Client: The target is protein BptA from Borrelia andersonii: FYKQKVNNVIYNKIVEKFEDNVFIDETYTYLFKDSNLKELVFIKSQLIVPEFENKNMMKATGYLADAYRALSTVYKFDFKVHDNKILGFKSVIFEGFEDARVSKHENNLPGEKWQQLKDFNIGDPNVNEKFFHLEFPFVVKNTLCVTISKRFFKKIKKLKRLKIVLISNEDREYKIDIENFLPKYNL

The starting nanobody is: EVQLVESGGGLVQPGRSLTLSCAASGSIFFNRIMGWYRQAPGKQRELVAAIVNGITYYADSVKGRFTISRDNAKNSIYLQMNSLRPEDTALYYCARLPLFSGEGDYWGQGTQVTVSS

Consultant: All structures and binding outcomes here are computer predictions, with nothing measured at the bench.

Client: Numbering each chain sequentially, the first mutant makes the binder changes Asn31→Thr, Ile55→Val, Arg96→Thr and Leu99→Ile. How does it fare?

Consultant: Asn31 hydrogen-bonds to target Ser45 and the Leu71 backbone, Ile55 grazes a target helix, Arg96 forms a salt bridge with target Glu16, and Leu99 rests on target Leu47. The mutant ranks about the same, so the start remains the working design. It docks differently: Thr31 moves to target Lys17, Phe18 and Asn21, Val55 meets Asp66 and Ala70, Ile99 meets Leu47 and Leu71, and Thr96 has no lasting partner. The new contacts may offset those lost.

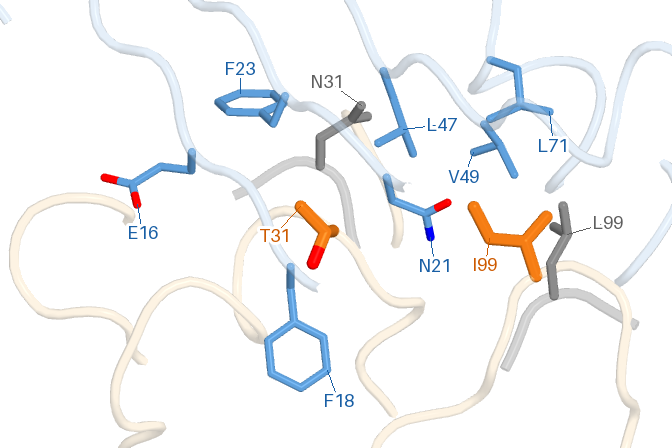
Asn31→Thr and Leu99→Ile near target Phe18, Asn21 and Leu47, with the old binder overlaid on the new pose, old side chains gray, new ones orange and target residues blue. The close-ups each come from a single predicted structure, whose polar contacts are dashed; a bond that most other predictions lack is treated as absent in the text.

Client: What about Arg32→Val, Ala50→Phe, Asn53→Glu and Ile55→Met?

Consultant: Arg32 pairs with the target's acidic Glu16 and Asp25 and lies against Phe23. Ala50 touches target Tyr63, Asn53 hydrogen-bonds to the target's Ala70 backbone, and Ile55 skims that same helix. This ranks far worse, with no reliable placement. Lost charge pairing or crowding could be responsible.

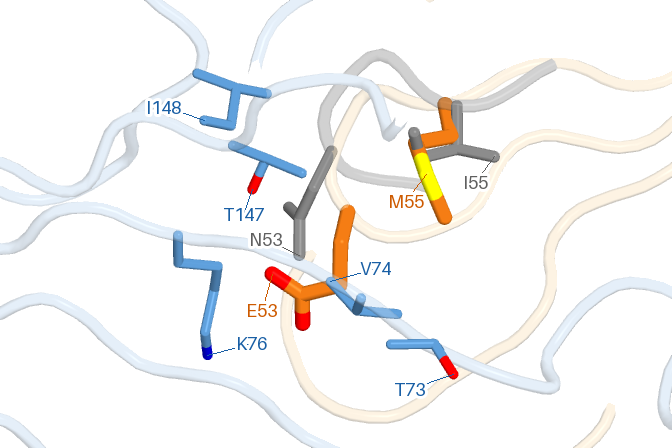
Asn53→Glu and Ile55→Met near target Thr73, Val74 and Lys76.

Client: And Ser27→Phe, Ile28→His, Phe30→Tyr and Ala50→Tyr?

Consultant: Ser27 has no regular partner. On the target, Ile28 touches Ile14 and Asp25, Phe30 nestles among Ile43, Ser45, Val74 and Lys76, and Ala50 meets Tyr63. The set ranks worse, and its docking is too uncertain for contacts to explain why.

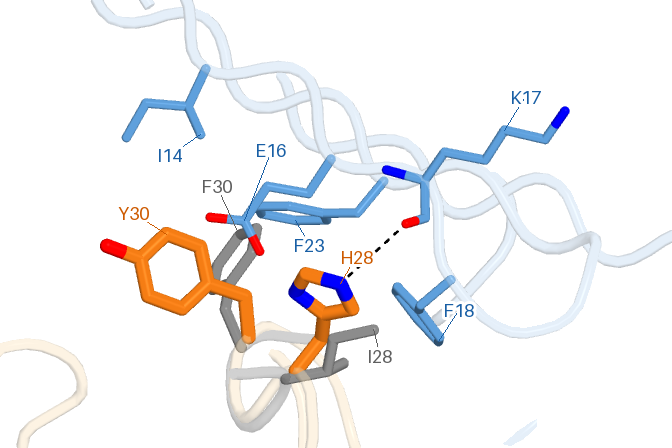
Phe30→Tyr and Ile28→His near target Ile14, Glu16 and Phe18.

Client: In CDR2, how do Ile51→Phe, Asn53→Leu, Thr56→Leu and Tyr57→Phe do?

Consultant: Tyr57 leans on target Tyr63, which Ile51 and Thr56 only brush, while Asn53 bonds to the target backbone. The result ranks far worse and has no dependable pose. Stripping polar groups from this loop may matter, but no single change can be blamed.

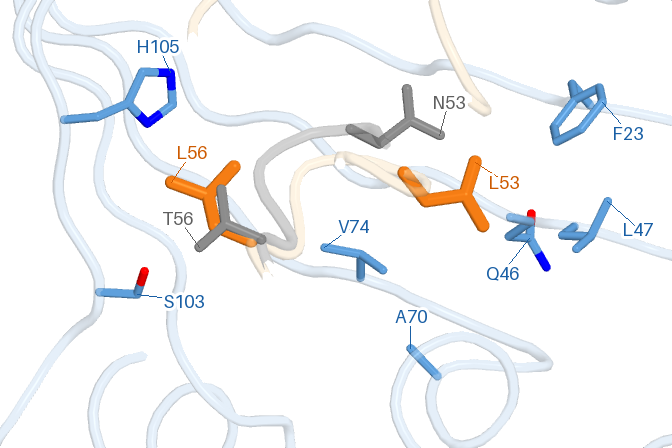
Asn53→Leu and Thr56→Leu near target Leu47, Ala70 and Val74.

Client: What does Arg32→Phe do alone?

Consultant: Arg32 bridges target Glu16 and Asp25 beside Phe23. With phenylalanine, the binder ranks far worse and cannot be placed reliably. A neutral ring presumably cannot stand in for a positive charge between carboxylates.

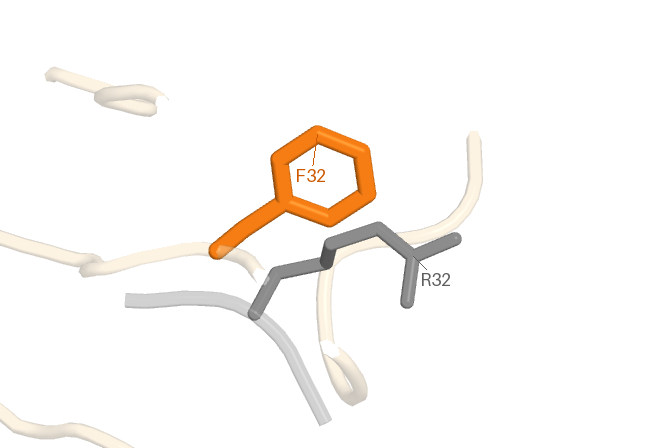
Arg32→Phe, with no target residue near enough to draw.

Client: And Phe100→Val, in CDR3?

Consultant: Phe100 lies against target Glu53 and Met57. Valine ranks worse. Its contacts are uncertain, but it may be too short to reach that helix well.

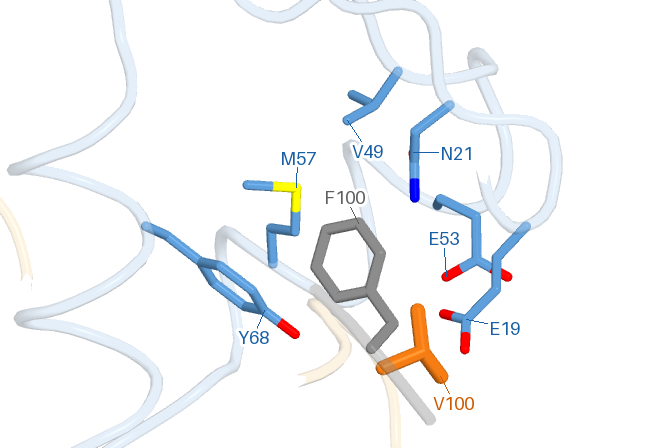
Phe100→Val near target Val49, Glu53 and Met57.

Client: Suppose Asn53→His, Leu99→Val and Phe100→Leu come together?

Consultant: Asn53 holds the target's Ala70 backbone, Leu99 touches its Leu47, and Phe100 its Glu53 and Met57. This combination ranks far worse. Without a trustworthy pose, the cause stays open.

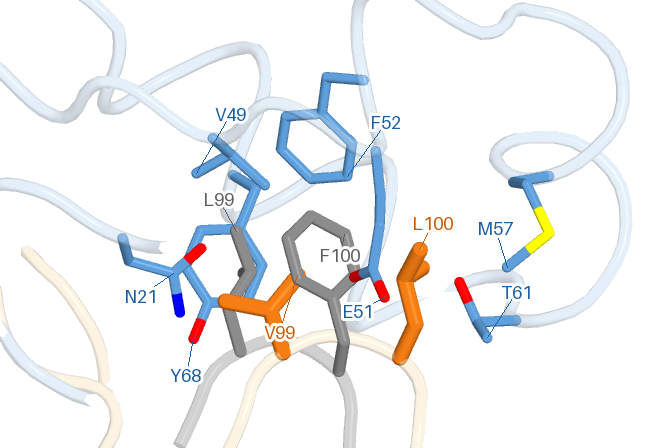
Leu99→Val and Phe100→Leu near target Val49, Met57 and Tyr68.

Client: How about Arg32→Tyr?

Consultant: This replaces the partner of target Glu16, Asp25 and Phe23, and it ranks far worse. No clear docking emerges. Even a ring that can hydrogen-bond falls short, which suggests that the site needs arginine's charge.

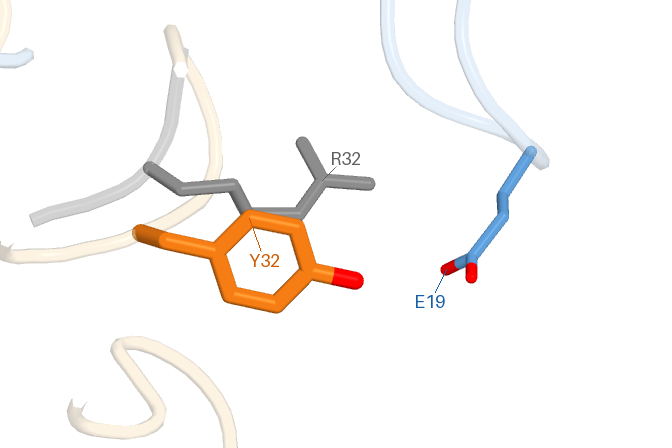
Arg32→Tyr near target Glu19.

Client: What of Phe29→Leu, Leu99→Ile, Phe100→Tyr and Ser101→Thr?

Consultant: Phe29 and Ser101 make no consistent contact, whereas Leu99 and Phe100 cover target Leu47, Glu53 and Met57. The mutant ranks far worse, with its placement unresolved. A larger, more polar ring at 100 might fit poorly, though that change is not isolated.

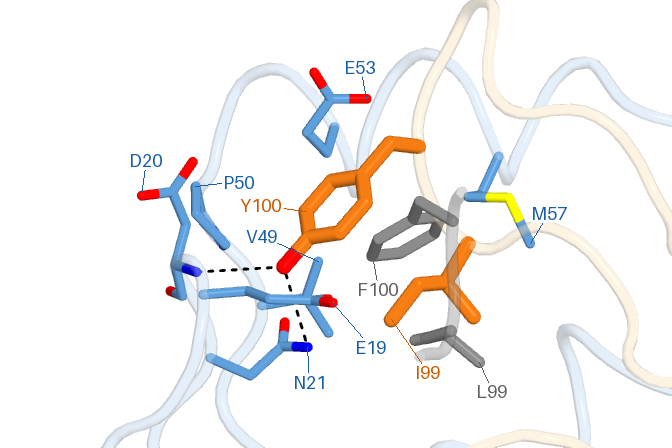
Phe100→Tyr and Leu99→Ile near target Val49, Glu53 and Met57.

Client: And Phe100→Leu by itself?

Consultant: The outgoing ring sits on target Glu53 and Met57. Leucine ranks slightly better, and this mutant becomes the working design. Leu100 keeps those partners, and neighboring Leu99 gains target Leu71. Leucine plausibly offers reach that valine lacks while fitting more easily than a rigid ring.

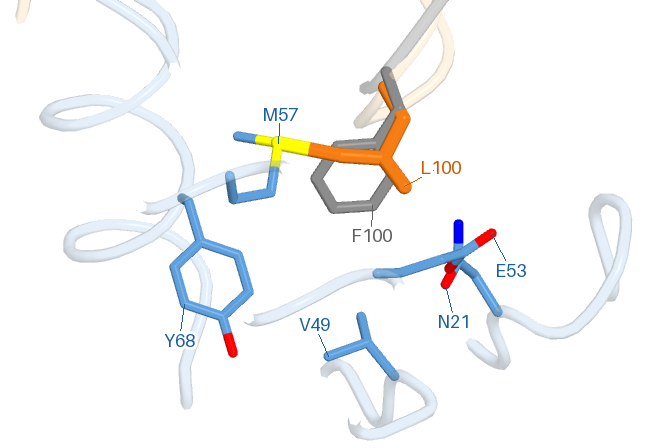
Phe100→Leu near target Glu53, Met57 and Tyr68.

Client: On that design, what does Ile28→Tyr do?

Consultant: Ile28 here touches target Asp25. Tyrosine ranks worse and is dropped. The pose is unsettled, so excess bulk is only a guess at the cause.

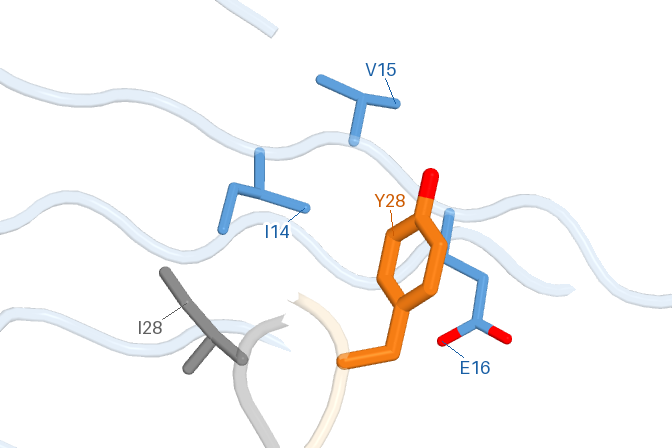
Ile28→Tyr near target Ile14, Val15 and Glu16.

Client: What about Ile28→Thr, Asn53→His, Pro98→Arg and Leu99→Val?

Consultant: On the target, Ile28 touches Asp25, Asn53 bonds to the Ala70 backbone, Pro98 rests on Phe18, and Leu99 meets Leu47, Tyr68 and Leu71. The mutant ranks better, and all four changes enter the working design.

Thr28 hydrogen-bonds to Asp25, and Arg98 keeps Phe18 while adding a salt bridge to target Glu19. His53 lies against target Ala70 and Val74, Val99 retains leucine's partners, and binder Ile51 gains a backbone hydrogen bond to target Tyr63. His53, Val99 and Leu100 ranked far worse together earlier, so Thr28, Arg98 or both probably make the difference by complementing the target's acidic groups.

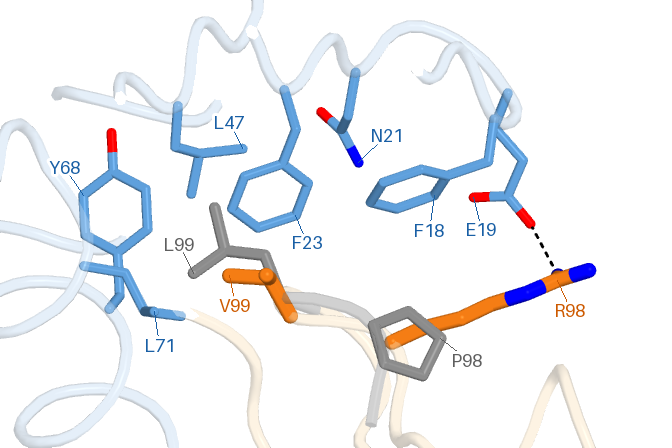
Leu99→Val and Pro98→Arg near target Phe18, Glu19, Leu47 and Leu71.

Client: How do Phe30→Tyr, Ile33→Met, Ala50→Glu and Ile55→His fare?

Consultant: Phe30 occupies the target patch around Ile43 and Val74. Ile33, Ala50 and Ile55 all touch target Tyr63, with Ile33 also reaching Ala67 and Leu71, and Ile55 reaching Asp66. This ranks far worse, and no convincing complex appears. Added polarity may suit these largely nonpolar contacts poorly.

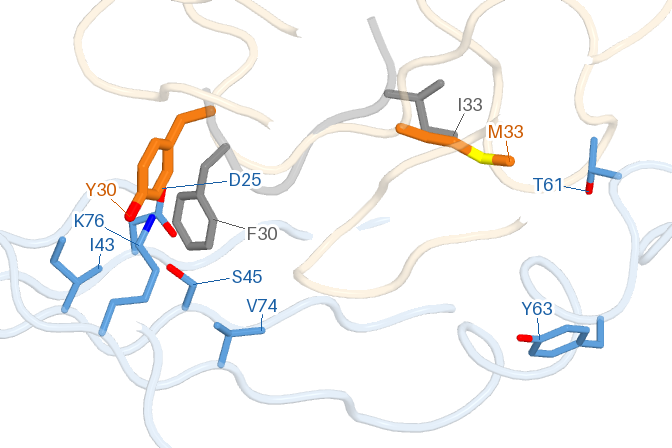
Phe30→Tyr and Ile33→Met near target Ile43, Tyr63 and Val74.

Client: And Ser101→Met?

Consultant: Ser101 just grazes target Leu64. The change ranks worse. Methionine makes equally little contact, and although binder His53 picks up target His105 and Glu106, Arg98 loses its salt bridge and Ile51 its backbone bond. The longer side chain may unsettle the fit elsewhere.

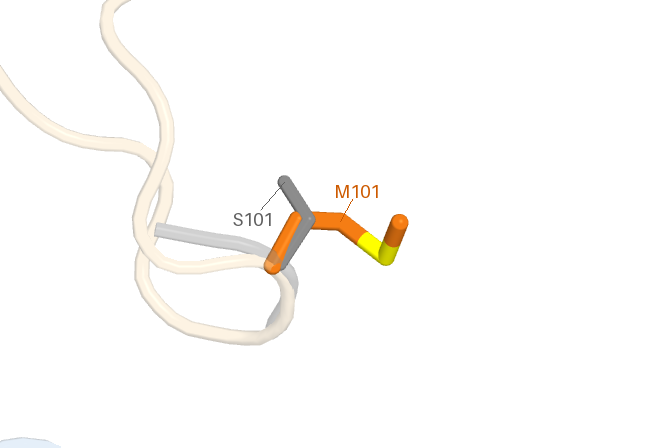
Ser101→Met, with no target residue within drawing range.

Client: What happens with His53→Asn?

Consultant: His53 rests on target Ala70 and Val74. The reversal ranks about level, so histidine stays. Asparagine restores the bond to the Ala70 backbone. Elsewhere, binder Ser27, Arg70 and Asp71 gain contacts, while Asn31 stops pressing against target Leu71. Histidine therefore seems to contribute little to the earlier gain.

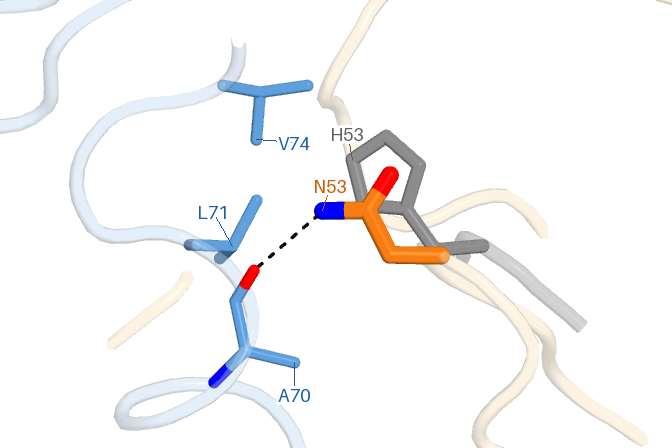
His53→Asn near target Ala70, Leu71 and Val74.

Client: And Ile33→Leu, Ile55→Val and Ser101→Thr?

Consultant: Along the target helix, Ile33 touches Tyr63, Ala67 and Leu71, Ile55 touches Tyr63 and Asp66, and Ser101 brushes Leu64. Ranking slightly better, this becomes the working design. Leu33 keeps only Ala67, Val55 meets Asp66 and Ala67, and Thr101 remains peripheral. Binder Val99 trades target Leu47 for Ala67, while Ala50 and Ile51 lose their hold on Tyr63. A snugger fit around the small Ala67 may help, but the contacts give no clear explanation.

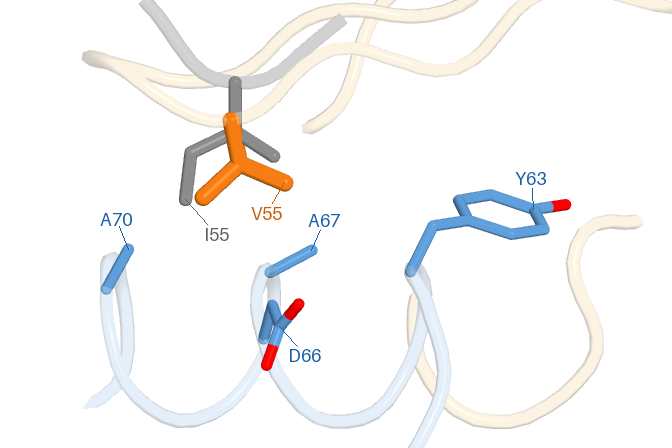
Ile55→Val near target Tyr63, Asp66, Ala67 and Ala70.

Client: Which design is best overall?

Consultant: This working design, which ranks far better than the start, with moderate confidence in its predicted interface. It carries Ile28→Thr, Ile33→Leu, Asn53→His, Ile55→Val, Pro98→Arg, Leu99→Val, Phe100→Leu and Ser101→Thr.

Its sequence is: EVQLVESGGGLVQPGRSLTLSCAASGSTFFNRLMGWYRQAPGKQRELVAAIVHGVTYYADSVKGRFTISRDNAKNSIYLQMNSLRPEDTALYYCARLRVLTGEGDYWGQGTQVTVSS

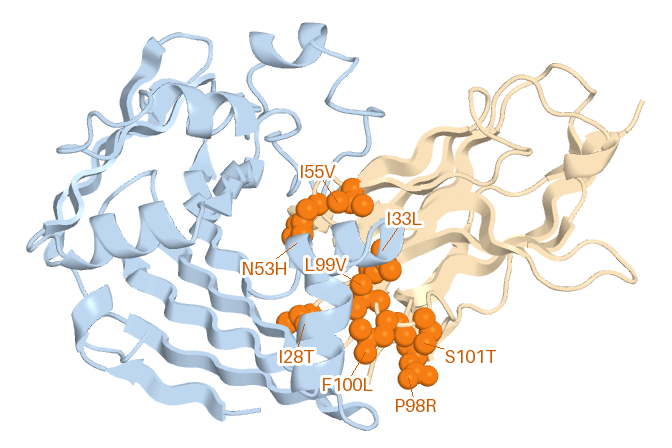
The whole final complex, with the target pale blue, the binder pale orange and side chains that differ from the start as orange spheres.

Client: What does this target want from a binder?

Consultant: The predictions favor positive charges and hydrogen-bond donors facing its acidic patch: binder Arg32 at target Glu16 and Asp25, Arg96 and Ser27 at Glu16, Arg98 at Glu19, and Thr28 at Asp25. Arg32 has the firmest support, from single changes.

They also favor modest aliphatic side chains along the helices, with binder Leu33, Val52, Val55 and Val99 around target Ala67, and Leu100 against Glu53 and Met57. Binder Phe30 covers target Ile43 and Val74, Asn31 bonds to Ser45, and Tyr57 meets Tyr63, though none of these three is varied alone. Binder position 53 accepts histidine or asparagine.

In the binder, they disfavor neutral rings at 32, tyrosine at 28, valine at 100 and methionine at 101. Tyrosine at 30 and large or charged residues at 50 are also suspect, but appear only alongside other changes, and a change that ranks poorly in one combination can do well in another.